The target is ribonuclease P protein component 4 from a Candidatus Helarchaeota archaeon.

Target sequence: MANRIIKRKKFIKKIASEQIIVLFEQAKQIFKEDPGKSQRYTDMARAISKKCKARIPGQYKIQICRHCKSYLMPGKNCRIRIRSNKKRHMTITCFNCKKSTRYYY

Starting nanobody (VHH), numbered sequentially along the chain: QVQLQESGGGLVQSGGSLRLSCAASRNILGFVEWGWYRQAPGNQRELVASIFSNGYIIYVDSVKGRFTISRDIAENTVYLQMNSLNPEDTAVYYCKGDRLRGNYLDEYWGKGTQVTVSS

In silico complex, binder last:
Amino acid sequence: MANRIIKRKKFIKKIASEQIIVLFEQAKQIFKEDPGKSQRYTDMARAISKKCKARIPGQYKIQICRHCKSYLMPGKNCRIRIRSNKKRHMTITCFNCKKSTRYYY
Amino acid sequence: QVQLQESGGGLVQSGGSLRLSCAASRNILGFVEWGWYRQAPGNQRELVASIFSNGYIIYVDSVKGRFTISRDIAENTVYLQMNSLNPEDTAVYYCKGDRLRGNYLDEYWGKGTQVTVSS
């Protein structure tokens, strides 16, 4: 019983992880033509991640504004800057909500 | 733990081309940025080019139009195509990857590959 439950949870997480990747790749592809549909795919991926407890890979996680959850496309609706002042960091500024997120080295 | 291994360096004549490769020992799904850095003798290590996970690319001004960074996610590999090389491009070239961990970026560096451009 418990062993079957563990195997089923792993299978569900695997399928969810694959779906998350597909949705983010589709969000990227459609962004220029239909930003609203791009955002819908992003929202679906986040919902699947939450429901199935499947982590969003870092390469896609950085493509979501941490504040307003907008799908981010540099040069369109956000800006990425790398600063090496006292402490090196990456700053992503979302133009939809005007807030910034910092990641430190 | 991720290990990065550069290849493709060597000796080339001025005006020539080289293609550098950087292979990762594990999948790169956690990486948010890949980059190439270079260090000439007596100088600080400097950024050459980087590519972000969403395809955004940065080049240093001295290589714009001559160098092209790219990646192959399926092969866990990042490339640097270097065209119209001149002696000032002579350096050890390092691959770097940044892995996201919460609010931190963990840096992974390769051991470097020598590029030498002769007159």

All structures and binding outcomes here come from prediction; none has been measured.

The first mutant combines N54D in CDR2 with K96D in CDR3, and is predicted to bind far more weakly than the starting design. In that incumbent, N54 rests against target Q63 and P74, while K96 lies near the like-charged target R88. Reversing that charge looks attractive on paper, but the double mutant finds no reliable pose, and either aspartate could be responsible.

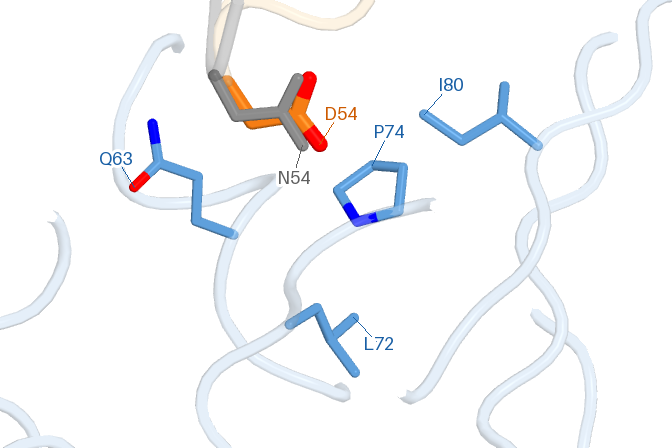
N54D laid onto the incumbent's pose near target Q63, L72, P74 and I80, with the old side chain gray, the new one orange and target residues blue. These views use one predicted model apiece and draw its polar contacts as dashes; the text counts only contacts that most of the models share.

S53T and Y56L in CDR2, with L100Y in CDR3, are predicted to impair binding severely. Originally, S53 hydrogen-bonds to the backbone of target Q59, Y56 lies on target P74 and I80, and L100 fits against target G58 and Y103. The mutant cannot be placed with confidence. A lost ring at 56 or crowding at 100 are plausible causes.

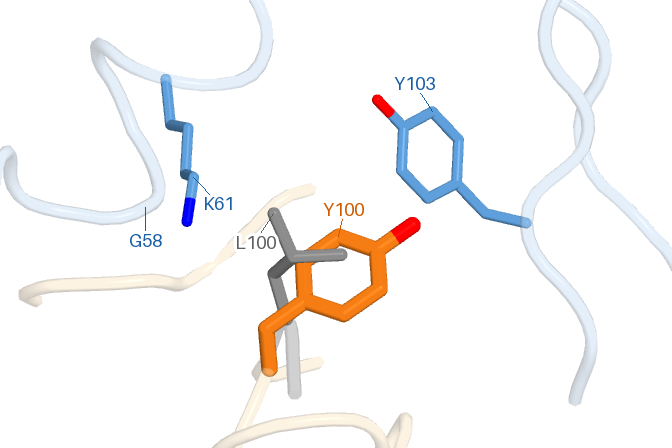
L100Y overlaid on the incumbent's pose, with target G58, K61 and Y103.

With G30A in CDR1, Y56L and L100Q, the nanobody is much less likely to bind, by the model. G30 only grazes target G58 and Q59, whereas the other mutations shrink the surface offered to target P74 and put a polar amide against target Y103. No dependable pose emerges. Y56L is shared with the previous mutant, but neither isolates it.

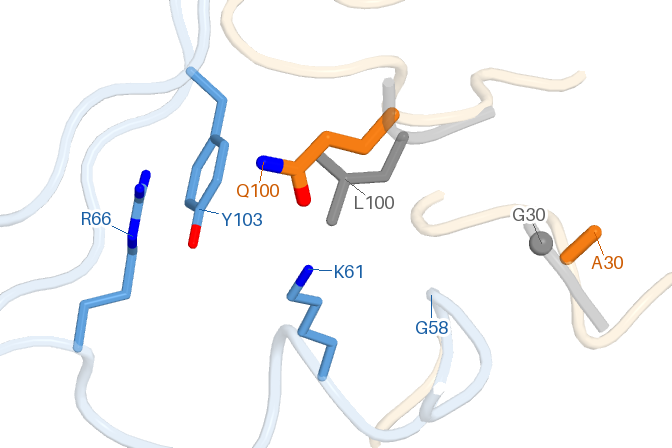
L100Q and G30A laid onto the incumbent's pose, with target G58, K61, R66 and Y103.

V32L in CDR1 and Y104D in CDR3 are predicted to diminish binding sharply. V32 sits against helical target residues G58 and I62, and binder Y104 lies against the target's own Y104. The mutant has no convincing placement, perhaps because leucine needs more room or because aspartate cannot replace an aromatic surface.

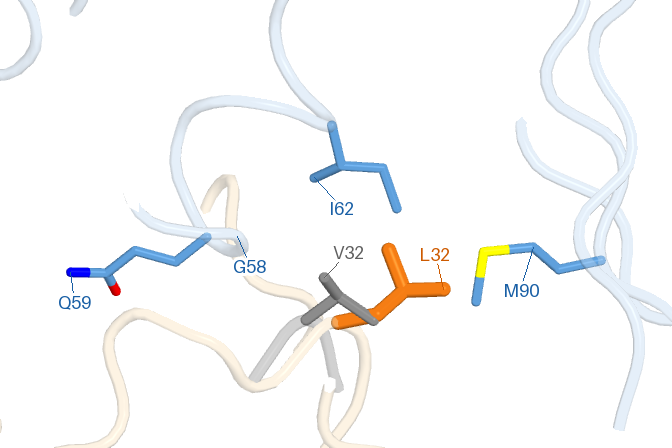
V32L overlaid on the incumbent's pose, with target G58, Q59, I62 and M90.

Pairing V32T with N54L is predicted to weaken binding greatly. Threonine keeps valine's shape but brings a hydroxyl toward the nonpolar target I62, while leucine removes hydrogen-bonding ability beside target Q63. Either mismatch could explain why no trustworthy pose is found.

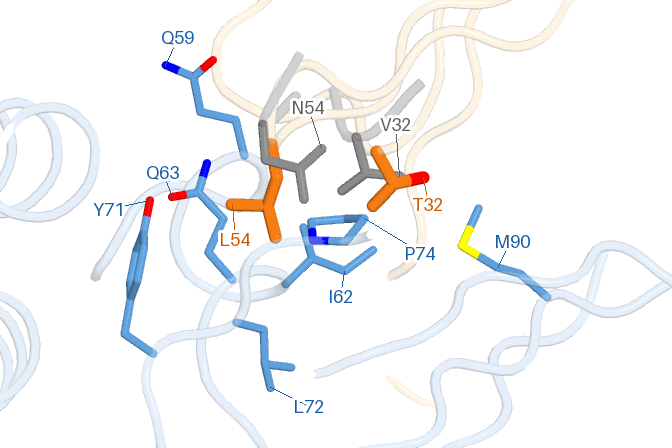
N54L and V32T laid onto the incumbent's pose, with target residues including I62, Q63, L72 and P74.

L29S in CDR1, I58E in CDR2 and N103D in CDR3 together are predicted to improve binding. The hydrogen bond from N103 to target R66 becomes a salt bridge with D103, and the backbone bond to target Y104 remains. Binder position 29 keeps a backbone bond to target Q59 but loses the one to G58; binder position 58 makes no lasting contact before or after. F52 also gains packing on target I62 and P74, and N54 bonds to the backbone of target L72. The charge pair is an appealing explanation, though it is not isolated. This mutant becomes the incumbent.

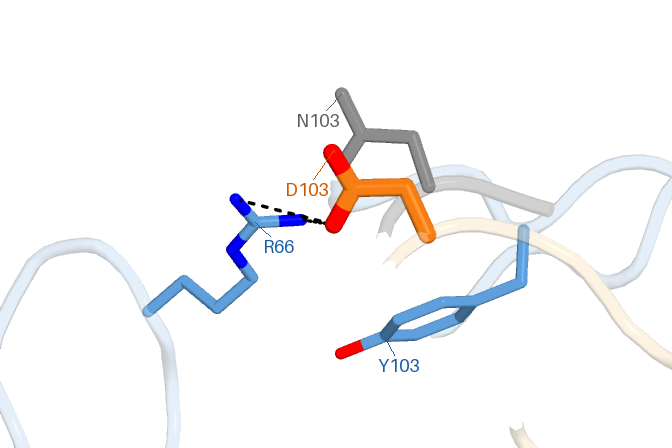
N103D with target R66 and Y103.

A mutant carrying F31A in CDR1 and Y56M is far less likely to bind, by the model. In the incumbent, F31 merely brushes target Q59 and Y56 rests on target P74. The mutant has no reliable pose. Flexible methionine may be a poor substitute for a flat ring against proline, or F31 may support its own loop.

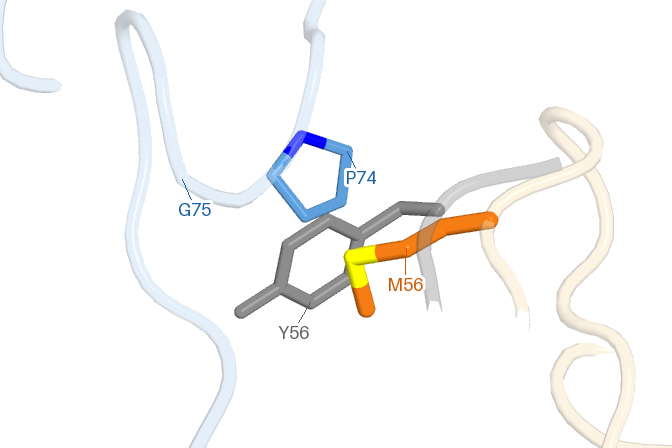
Y56M with target P74 and G75.

S53T on its own is predicted to boost binding. Serine hydrogen-bonds to both the backbone of target Q59 and to target Q63. Threonine keeps the backbone bond and packs against both glutamines, giving up the bond to Q63, while Y56 gains contact with target G75. The added methyl probably fits this helix surface better. S53T joins the incumbent, and its earlier poor showing likely reflects its companions or the older background.

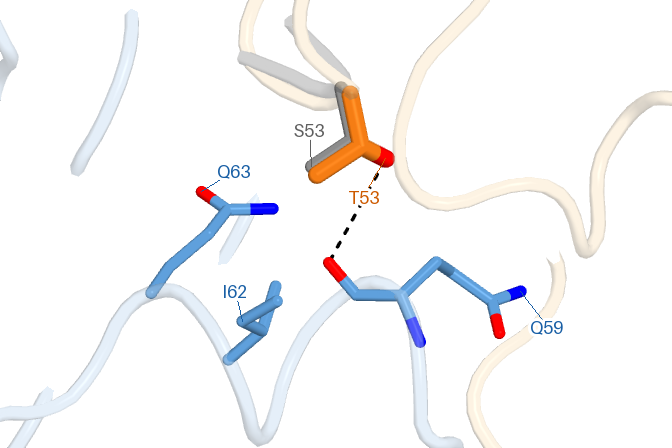
S53T with target Q59, I62 and Q63.

The CDR3 mutations L105E and E107W are predicted to impair binding heavily. L105 nestles among target M90, Y103 and Y105, with its backbone bonded to target Y104; E107 forms a salt bridge with target R88. The mutant cannot be positioned reliably. Burying a carboxylate in leucine's hydrophobic site is a likely cost, though the bulky tryptophan may contribute.

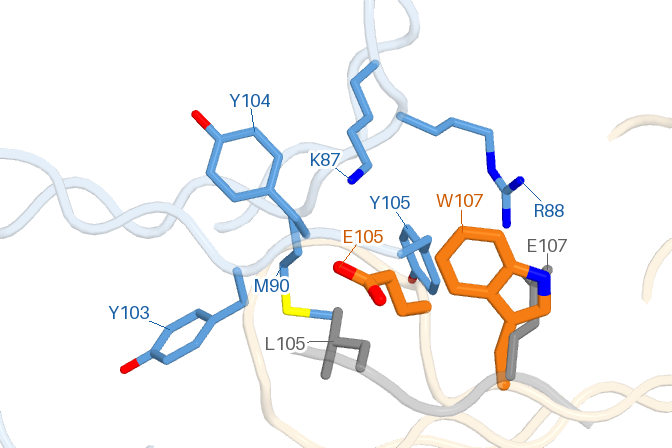
L105E and E107W laid onto the incumbent's pose, with target residues including R88, M90, Y103 and Y105.

With D98G and L100I, both in CDR3, the nanobody is predicted to bind much more weakly. D98 both touches and hydrogen-bonds to target Y105, which a glycine has no side chain to do. Isoleucine changes the branching of the residue that meets target G58 and Y103. No confident placement results, and extra loop flexibility may also play a part.

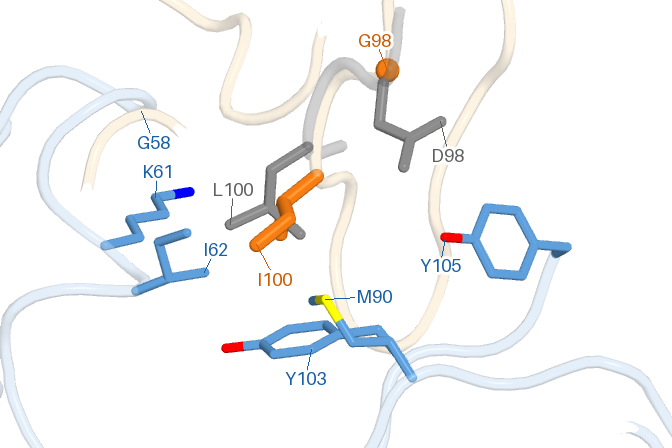
L100I and D98G with target residues including G58, Y103 and Y105.

Y56N plus K96Q is predicted to diminish binding drastically. In the incumbent, Y56 covers target P74 and G75, and K96 hydrogen-bonds to target Y105. The mutant lacks a credible pose. Asparagine offers little nonpolar surface to the proline, and the shorter glutamine may not reach the tyrosine.

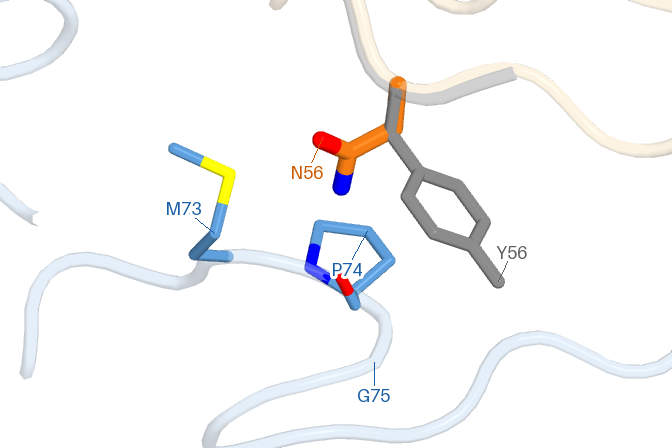
Y56N overlaid on the incumbent's pose, with target M73, P74 and G75.

Y56L with D103E is predicted to weaken binding by a wide margin. The pose shifts, and L56 only skims target P74 where tyrosine covered P74 and G75. E103 keeps the backbone bond to target Y104 but loses the salt bridge to R66, suggesting that geometry matters as well as charge. Contacts from N54 to target K28, and from K96 and E107 to target Y105, also disappear.

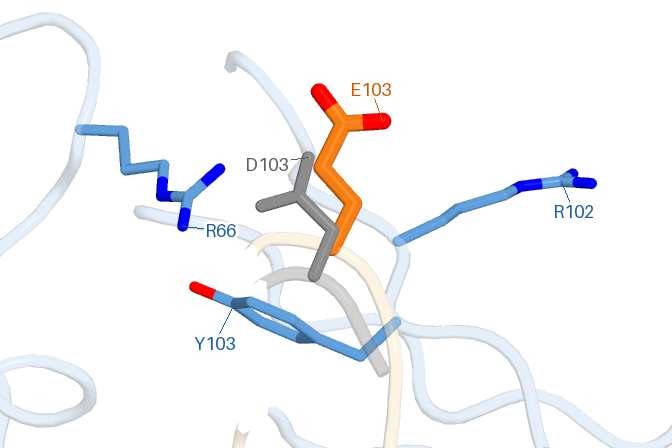
D103E with target R66, R102 and Y103.

S29A and E33D in CDR1, together with Y56L, leave the nanobody less likely to bind, by the model. A29 gains packing on target P57 and backbone bonds to G58 and Q59, where serine had drifted to a faint touch on Q59. However, the shorter D33 loses glutamate's contact with target M90, L56 keeps target P74 but not G75, and K96 loses its bond to target Y105. These losses apparently outweigh the gains, which include F52 reaching target M90.

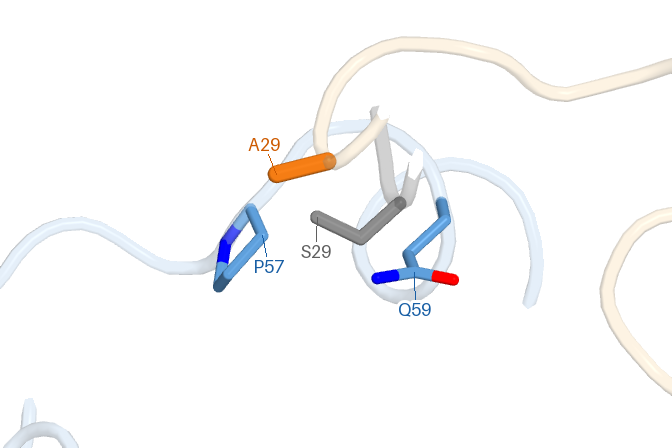
S29A with target P57 and Q59, the incumbent laid onto the mutant's pose.

Combining G30L, N54L and the CDR3 mutation G102S is predicted to impair binding greatly. The glycines make only glancing contact with target Q59 and Y103, respectively, but may permit tight loop turns. N54 touches target K28 and Q63 and bonds to the backbone of L72, a bond that leucine's side chain cannot make. As with the earlier N54L mutant, no dependable pose appears.

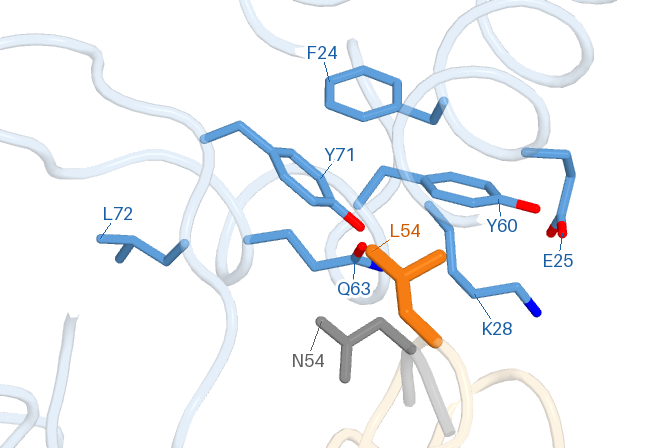
N54L laid onto the incumbent's pose, with target residues including K28, Q63, Y71 and L72.

The mutant with G30S and N54Q is predicted to bind more tightly. Q54 retains the contact with target Q63 and the bond to the L72 backbone, leaves K28, and adds packing on M73 and a hydrogen bond to Y71. S30, like glycine, hardly meets target Q59, so the longer amide is the likelier contributor. V32 gains target Q59 and F52 gains target M90, although T53 loses its backbone bond to Q59 and its packing on Q63. Both mutations pass into the incumbent.

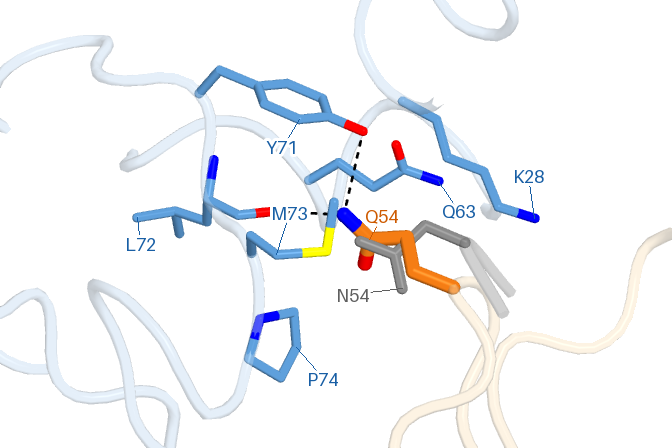
N54Q with target K28, Q63, Y71, L72, M73 and P74.

E33L, with F52S and Y56F in CDR2, is predicted to weaken binding. L33 packs on target I82 and M90 as glutamate did, and F56 preserves the contacts with target P74 and G75. The conspicuous change is at 52: phenylalanine covers the hydrophobic strand residues I80, I82 and M90 of the target, whereas serine scarcely reaches P74 and I80. That is probably the main cost, though T53 also loses its packing on target Q59.

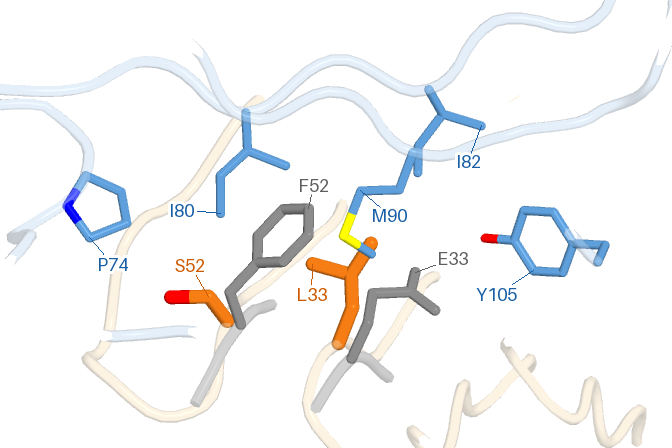
E33L and F52S with target P74, I80, I82, M90 and Y105.

Y56W alone is predicted to leave binding essentially unchanged. Tryptophan lies on target P74 and G75 just as tyrosine does, suggesting that this loop accepts another aromatic face but gains nothing from a larger one. The incumbent keeps Y56.

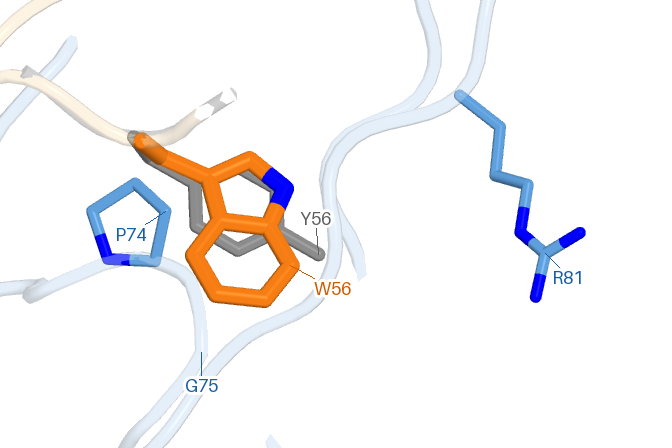
Y56W with target P74, G75 and R81.

E107A makes little difference to predicted binding. Alanine still touches target Y105 but gives up the salt bridge to R88, so that pair seems dispensable. The earlier L105E and E107W result therefore more likely reflects the change at 105 or tryptophan's bulk. The incumbent keeps E107.

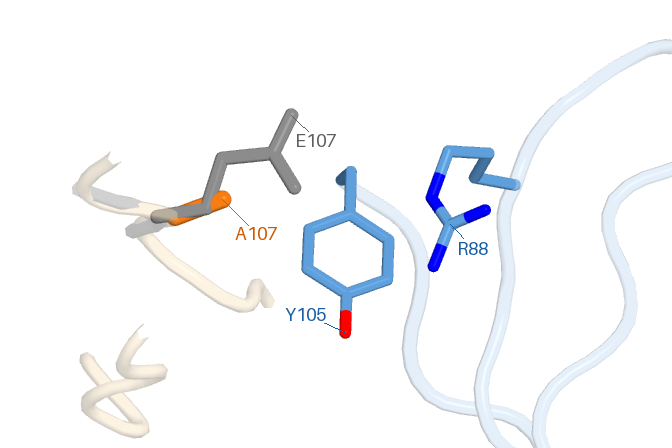
E107A with target R88 and Y105.

The best design overall carries L29S, G30S, S53T, N54Q, I58E and N103D. It is predicted to bind far more tightly than the start, with moderate confidence in the modelled interface.

Final sequence: QVQLQESGGGLVQSGGSLRLSCAASRNISSFVEWGWYRQAPGNQRELVASIFTQGYIEYVDSVKGRFTISRDIAENTVYLQMNSLNPEDTAVYYCKGDRLRGDYLDEYWGKGTQVTVSS

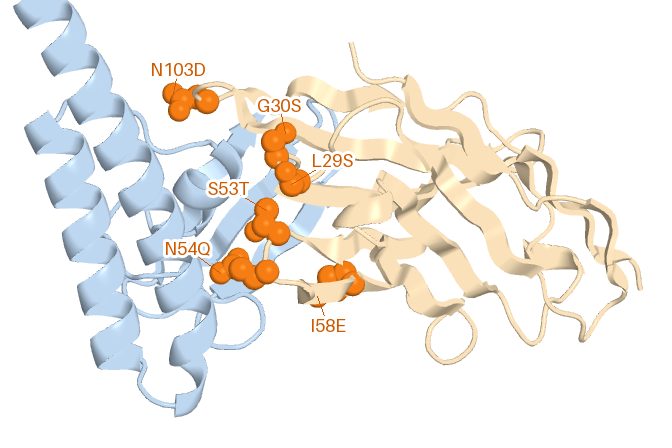
The whole final complex, with the target pale blue, the binder pale orange and side chains that differ from the start as orange spheres.

The predictions favor a binder that covers the target's nonpolar surfaces: an aromatic F52 on I80, I82 and M90, L105 among M90, Y103 and Y105, L100 against G58 and Y103, and a compact V32 by I62. Binder position 56 appears to suit an aromatic ring over target P74 and G75, with tyrosine and tryptophan about equal. Around these, the model prefers threonine at 53 against target Q59, glutamine at 54 bonding to target Y71 and the L72 backbone, and aspartate at 103 paired with target R66. K96 and D98 supply hydrogen bonds to target Y105, while the salt bridge from 107 to target R88 appears optional.

The predictions argue against serine at 52, leucine or aspartate at 54, non-aromatic residues at 56, glutamate at 103 or 105, and the substitutions tried at 32, 96, 98 and 100. Each of those appears only alongside other mutations, so these cautions are less certain than the single-mutation results at 53, 56 and 107.